The target is a YraN family protein.

Target sequence: MQRKQAQTNDLPLKKTIGNQAEKLAKLFLENENLTFIENNFLCQFGEIDLIFTDSNSIIFVEVRYRSSKSRGSAAESITLSKQRKVSKSAQYWLKKQQLELSPIRFDAILFDGEVSINNLNWIKAIF

Starting minibinder sequence: MNREVNRFFRLMALVARAVRKESDDEELDRIVDKKLKEFRRIVRESKGESPEELLQKLRELFKEFMKAVRERLAELQ

Structure prediction before any mutation:
Amino acid sequence: MQRKQAQTNDLPLKKTIGNQAEKLAKLFLENENLTFIENNFLCQFGEIDLIFTDSNSIIFVEVRYRSSKSRGSAAESITLSKQRKVSKSAQYWLKKQQLELSPIRFDAILFDGEVSINNLNWIKAIF
Amino acid sequence: MNREVNRFFRLMALVARAVRKESDDEELDRIVDKKLKEFRRIVRESKGESPEELLQKLRELFKEFMKAVRERLAELQ
């Protein structure tokens, strides 16, 4: 007798937590006088979670979260490989928007523990 | 200098598209339309102005645009 209850519960919960993290990050950045442009941009080189502007630059934002049982901070975890994928994706996006000459910045929103404002860390210009 | 003017226009258009995807608010549409029209008017009427004067006007307009959009979005929360 197969049971699908655990798989169903895990799948919606993980997706819901990721959606909550992204939504909270978006609201946080909007309150910090950034203007939302786009979320979940996907291309052949990778994906970008959130894209904002601060009236001077285009800001590409990575959203990360860790479970409360994990040790180490989420800040440790943006690998060089991920940085390269995000950079290529950003250049592709800029080309599509005809904004190749715009100043750009790469930020991260990191949740260390529960997805909440108290656990939110905004790291500007991570690379 | 045309590259910087074009950049401001593309940024305004990009923000306008993003805002319209997120909201169907009529006042926000009016703000967007009014500021885009003002941008085009400033560029059309820039005969005789230095490139620096034109760019300064467009920077100020862009700041006003972003402020108005952010304030209206905050009211809609």

All structures and binding outcomes described here are computed predictions, not measurements.

## Candidate 1: R59I

Incorporating R59I is predicted to reduce affinity. Arg59, on binder helix 3, has no stable contact with the target, and with isoleucine there the binder cannot be placed reliably. The contacts do not explain the loss, and the starting design stays.

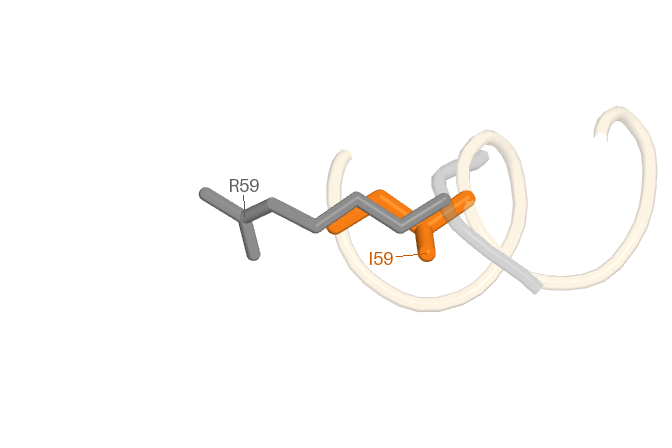
R59I, with the old side chain in gray and the new one in orange; target residues, blue in the close-ups, are too distant to appear here. Dashes in these pictures mark polar contacts in a single prediction; some don't hold up in repeat predictions, and the text doesn't count them.

## Candidate 2: R3I+R70W

In the prediction, R3I+R70W seems to hurt binding. Arg3 on binder helix 1 only grazes target Leu101, while Arg70 on helix 3 rests against target Asn33. The mutant has no dependable docked position. Tryptophan may be too bulky beside that polar loop residue, but either mutation could be responsible, and both are dropped.

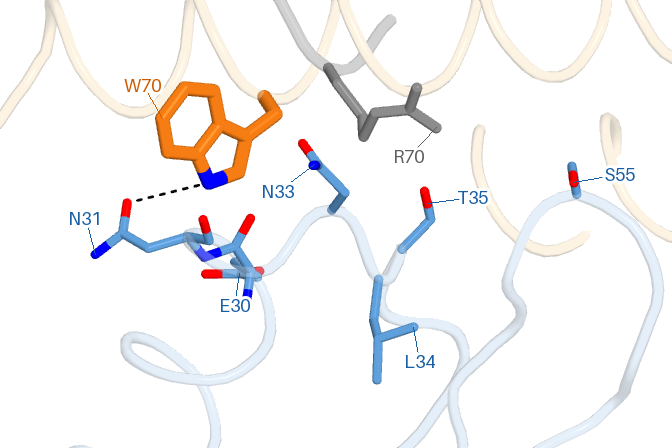
R70W beside target Glu30, Asn31, Asn33, Leu34, Thr35 and Ser55.

## Candidate 3: E22Q

The short version for E22Q: better predicted binding. Glu22 on binder helix 1 forms a salt bridge with target Lys26 and lies against target Phe36. Glutamine keeps the aromatic contact and gives up the salt bridge, so the contacts alone do not explain the gain. One possibility is that a neutral amide sits more comfortably near the negative charge of target Glu30. E22Q is carried forward.

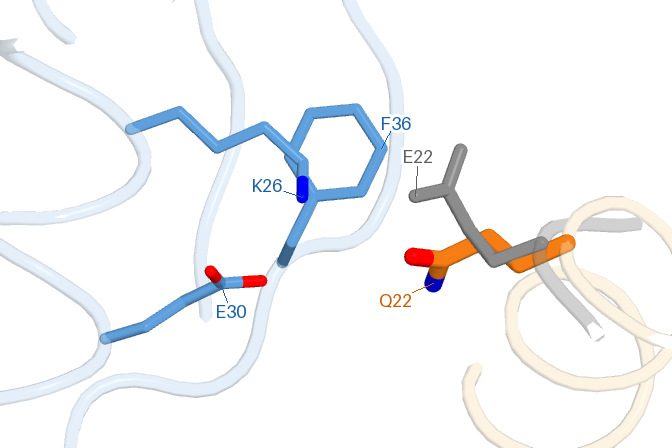
E22Q with target Lys26, Glu30 and Phe36.

## Candidate 4: R10V+R70Q

The binder carrying R10V+R70Q is predicted to underperform the best design so far. Arg10 on binder helix 1 lies along target Gln98 and Leu99, whereas the short valine reaches only Leu99. Binder Gln70 replaces arginine's faint contacts with hydrogen bonds to target Thr35 and the Leu34 backbone.

Elsewhere, binder Gln22 gains a hydrogen bond to target Lys26, and binder Arg17 loses one to target Gln97. The losses around target Gln97 and Gln98 may outweigh the new bonds. Neither mutation is kept.

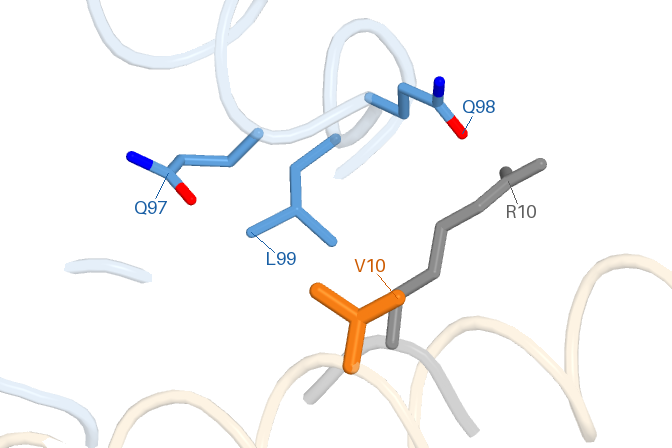
R10V with target Gln97, Gln98 and Leu99.

## Candidate 5: M66G

Incorporating M66G is expected to boost affinity greatly. Met66 on binder helix 3 presses against target Thr35, which glycine hardly reaches, and the binder shifts position. Binder Ala18 now meets target Phe36, binder Phe62 meets target Thr53, and binder Gln22 hydrogen bonds to target Lys26, although binder Arg17 loses its bond to target Gln97.

Methionine may have acted as a wedge, so that removing it lets both helices settle against the target's strands. M66G joins E22Q.

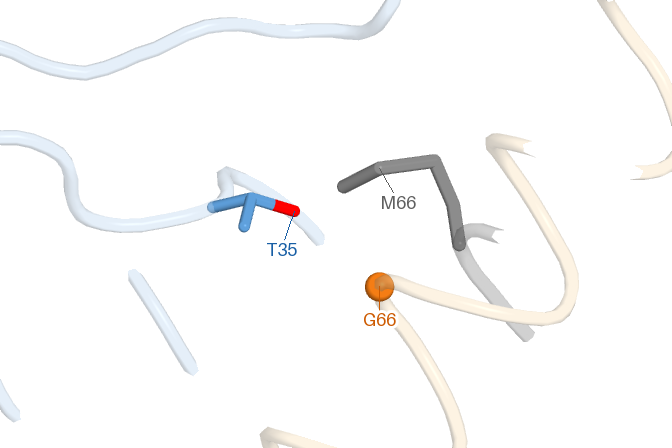
M66G next to target Thr35.

## Candidate 6: R10N+G66D

As modelled, R10N+G66D seems to weaken binding. Binder Asn10 hydrogen bonds to the target's Gln98 backbone and still touches Leu99, but lacks arginine's packing against Gln98. Binder Asp66 adds hydrogen bonds to target Thr35 and Ser55.

Binder Arg3, Arg7 and Leu11 gain contacts along the target's Leu99 to Leu101 loop, while binder Val15, Ala18 and Gln22 lose theirs with target Thr35, Phe36 and Lys26, respectively. Refilling position 66 may undo the closer seating, though the two effects cannot be separated. Both mutations are dropped.

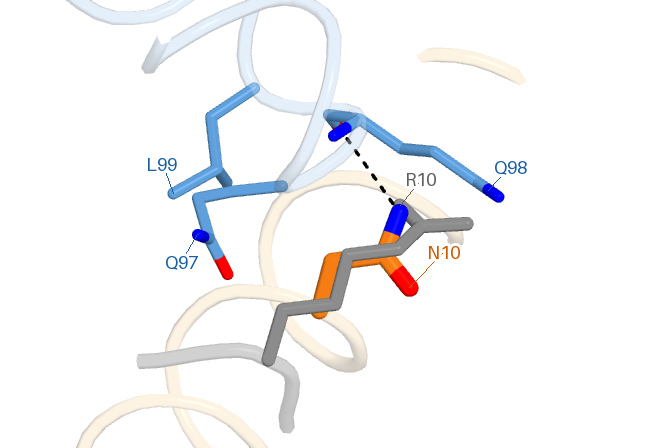
R10N beside target Gln97, Gln98 and Leu99.

## Candidate 7: R10L

The short version for R10L: much worse predicted binding. Binder Arg10 hydrogen bonds to target Gln98 and lies against both Gln98 and Leu99. With leucine, no reliable complex emerges. Its side chain cannot form hydrogen bonds, which suggests that hydrophobic contact alone is not enough at this loop. Arg10 stays.

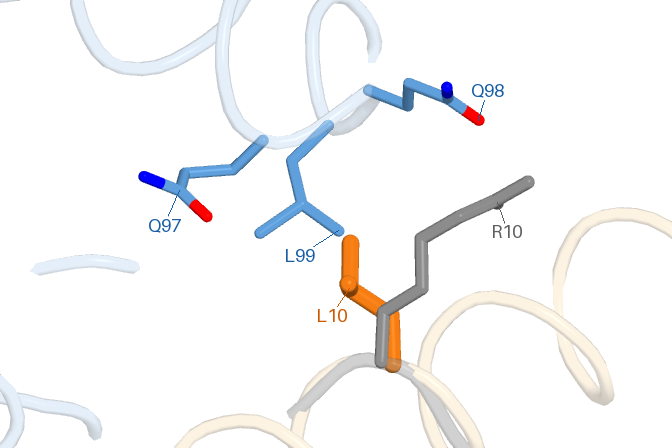
R10L overlaid on the earlier design's pose, with target Gln97, Gln98 and Leu99.

## Candidate 8: R7M+F62T

With R7M+F62T, the binder trails the best design so far in computed binding. On binder helix 1, Met7 keeps arginine's contact with target Ser102 but loses its hydrogen bond to the target's Asn56 backbone. On helix 3, Thr62 stays against target Ser55 and adds a backbone hydrogen bond there, but lacks phenylalanine's reach to target Thr53.

Binder Ala18 also leaves target Phe36, and new contacts from binder Leu11 and Arg17 apparently do not compensate. Either mutation could account for the decline, and neither is retained.

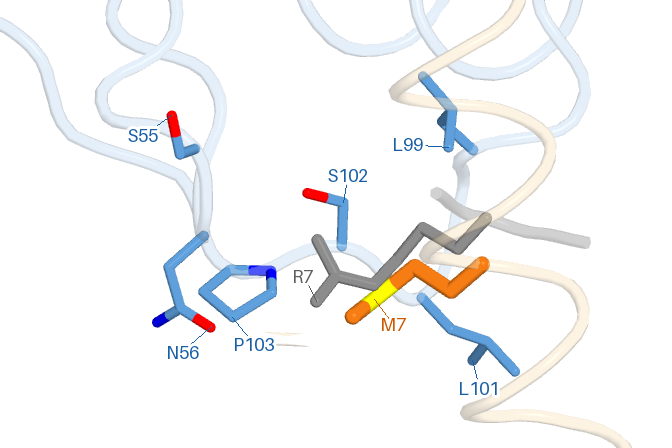
R7M among target Ser55, Asn56, Leu99, Leu101, Ser102 and Pro103.

## Candidate 9: V15L

Incorporating V15L is predicted to lower affinity. Both valine and leucine touch target Thr35 from binder helix 1, but the mutant loses the contacts of binder Arg10 with target Leu99 and binder Ala18 with target Phe36. The longer side chain may prop the helix away from the strand. Val15 is kept.

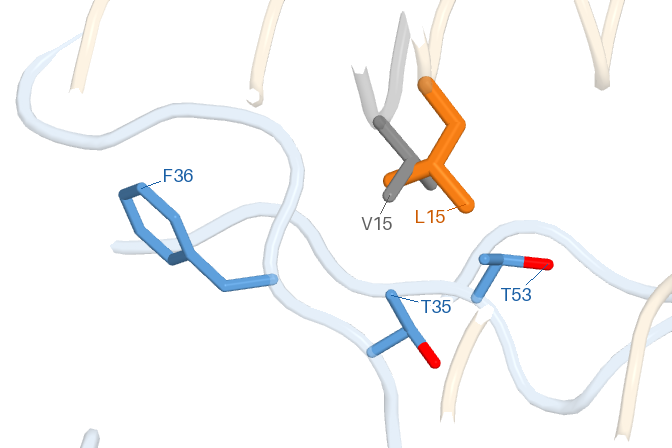
V15L with target Thr35, Phe36 and Thr53.

## Candidate 10: R10E

R10E seems to hurt modelled binding badly. Binder Glu10 still touches target Leu99 but loses both the hydrogen bond and the packing with target Gln98, while binder Arg3 picks up target Leu101. Glutamate is shorter than arginine, opposite in charge and unable to donate side-chain hydrogen bonds, any of which could matter here. The mutation is discarded.

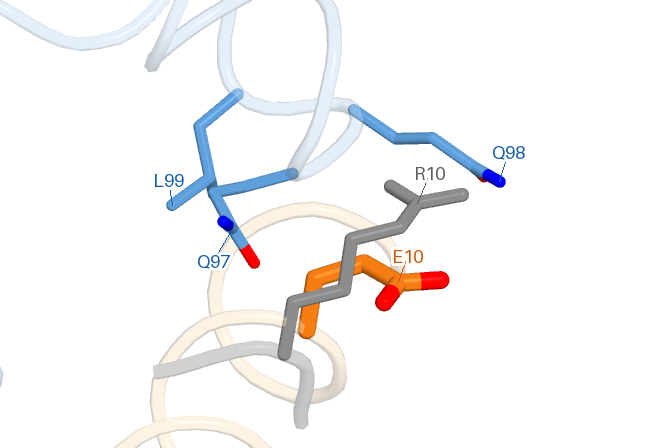
R10E near target Gln97, Gln98 and Leu99.

## Candidate 11: R7N+A18D

In brief, the prediction for R7N+A18D is far worse binding. Binder Arg7 normally reaches the target's Asn56 backbone and Ser102, while Ala18 on helix 1 sits against target Phe36 and Ile37. The mutant's placement is uncertain. Burying a charged aspartate against those hydrophobic residues is a plausible cost, as is shortening residue 7. Neither mutation goes forward.

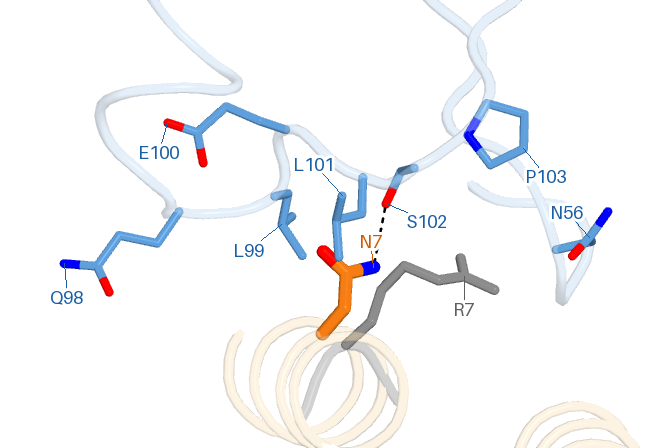
R7N with target Asn56 and the loop from Gln98 to Pro103.

## Candidate 12: A18S+R59I

The binder carrying A18S+R59I is predicted to outperform the best design so far. Binder Ser18 remains against target Ile37 and trades alanine's packing on Phe36 for hydrogen bonds to the backbone of both residues. A small hydroxyl is well suited to reaching a strand's exposed backbone groups. Binder Ile59 only brushes target Ser55 and Asn56.

Along helix 1, binder Arg7 gains a further hydrogen bond to target Asn56, binder Leu11 meets target Leu99, and binder Arg17 regains its bond to target Gln97. The contacts point toward serine, but this pair alone cannot assign the credit. Both mutations join E22Q and M66G.

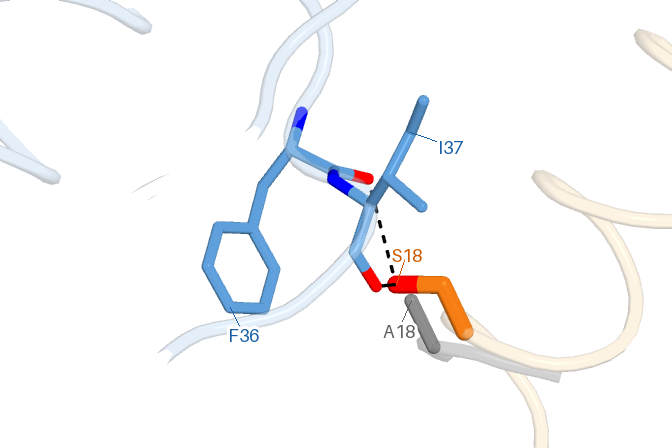
A18S against target Phe36 and Ile37.

## Candidate 13: S18L

Incorporating S18L is expected to reduce affinity sharply. Leucine removes the hydroxyl that links binder position 18 to the target's Phe36 and Ile37 backbone, and no convincing bound arrangement is found. There is probably too little room for a large side chain so close to the strand. Ser18 stays.

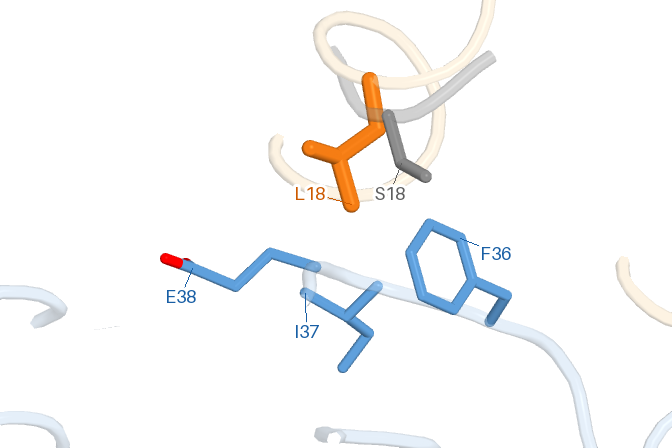
S18L overlaid on the earlier design's pose, with target Phe36, Ile37 and Glu38.

## Candidate 14: R10K+F62I

R10K+F62I seems to impair predicted binding. Binder Lys10 keeps the positive charge, a hydrogen bond to target Gln98 and the packing on Gln98 and Leu99, but misses arginine's bond to the Gln98 backbone. Binder Ile62 touches target Ser55 but not Thr53.

Binder Arg3, Arg7 and Phe8 gain loop contacts, while binder Leu11, Gln22 and Lys63 lose theirs with target Leu99, Lys26 and Ser55, respectively. Arginine's branched head, phenylalanine's broad ring or both may matter. The pair is dropped.

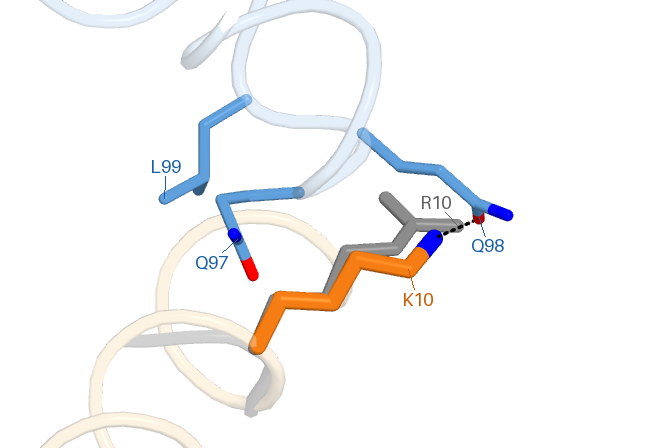
R10K alongside target Gln97, Gln98 and Leu99.

## Candidate 15: S18A

The short version for S18A: far weaker computed binding. Binder Ala18 rests against target Phe36 and Ile37 without serine's hydrogen bonds to their backbone. Binder Arg7 also loses a bond to target Asn56 and its contact with Ser102, and binder Leu11 leaves target Leu99.

Because binder Ile59 remains, this reversal isolates the serine and suggests that its hydroxyl holds much of helix 1 in register. Ser18 is retained.

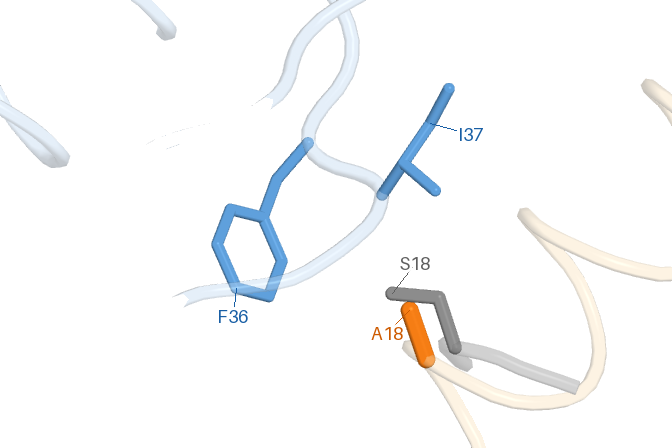
S18A with target Phe36 and Ile37.

## Candidate 16: R10H+R17Y

With R10H+R17Y, the binder falls far behind the best design so far in predicted binding. Binder Arg10 and Arg17, both on helix 1, hydrogen bond to target Gln98 and Gln97, respectively. With both replaced, the complex cannot be modelled with confidence. Rigid rings may be unable to reproduce arginine's flexible reach, although each mutation's share is unknown. Both are discarded.

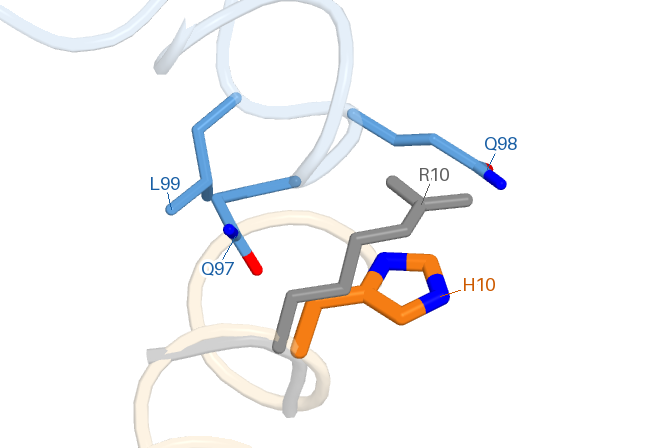
R10H overlaid on the earlier design's pose, with target Gln97, Gln98 and Leu99.

## What the predictions favor

The best design overall is candidate 12, which carries A18S+E22Q+R59I+M66G. It is predicted to bind far better than the starting design, and its interface is modelled with confidence.

Final sequence: MNREVNRFFRLMALVARSVRKQSDDEELDRIVDKKLKEFRRIVRESKGESPEELLQKLIELFKEFGKAVRERLAELQ

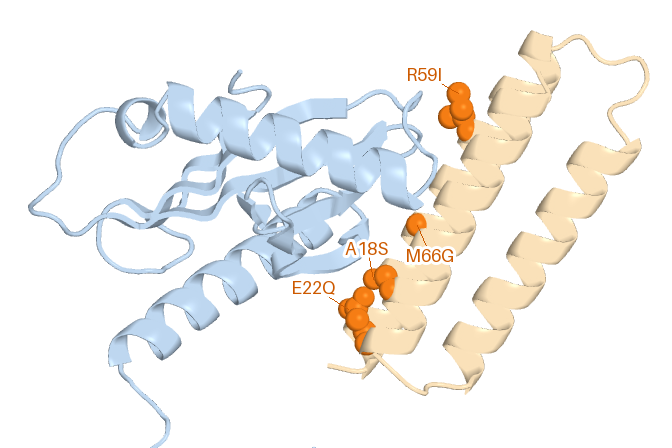
The final complex, with the target in pale blue, the binder in pale orange and the side chains that differ from the start as orange spheres.

The predictions favor a binder whose helix 1 lies close along the target's Thr35 to Ile37 strand. Serine at binder position 18 bonds to that backbone, and alanine or leucine in its place does much worse. Valine is preferred to leucine at position 15, and neutral glutamine to glutamate at 22. Binder Leu11 and Leu14, never varied, supply hydrophobic contact, the first with target Ile58 and Leu99 and the second with target Ile37 and Trp93.

Long hydrogen bond donors appear to suit the neighboring polar residues. Arginine is favored at binder position 10, where it engages target Gln98 and Leu99. Every candidate replacing it does worse, though only leucine and glutamate are tested alone. Binder Arg7 and Arg17 bond to target Asn56 and Gln97, but support for keeping them comes only from paired mutations.

On helix 3, the predictions strongly favor glycine over methionine at position 66, opposite target Thr35. Binder Phe62 covers target Thr53 and Ser55, and binder Arg70 bonds to target Asn33 and Thr35, again with only paired mutations as evidence. Binder Ile59 has no demonstrated benefit of its own. The main things to avoid are added bulk at binder positions 15, 18 and 66, a hydrophobic or acidic residue at 10, and new local hydrogen bonds that come at the cost of the wider fit.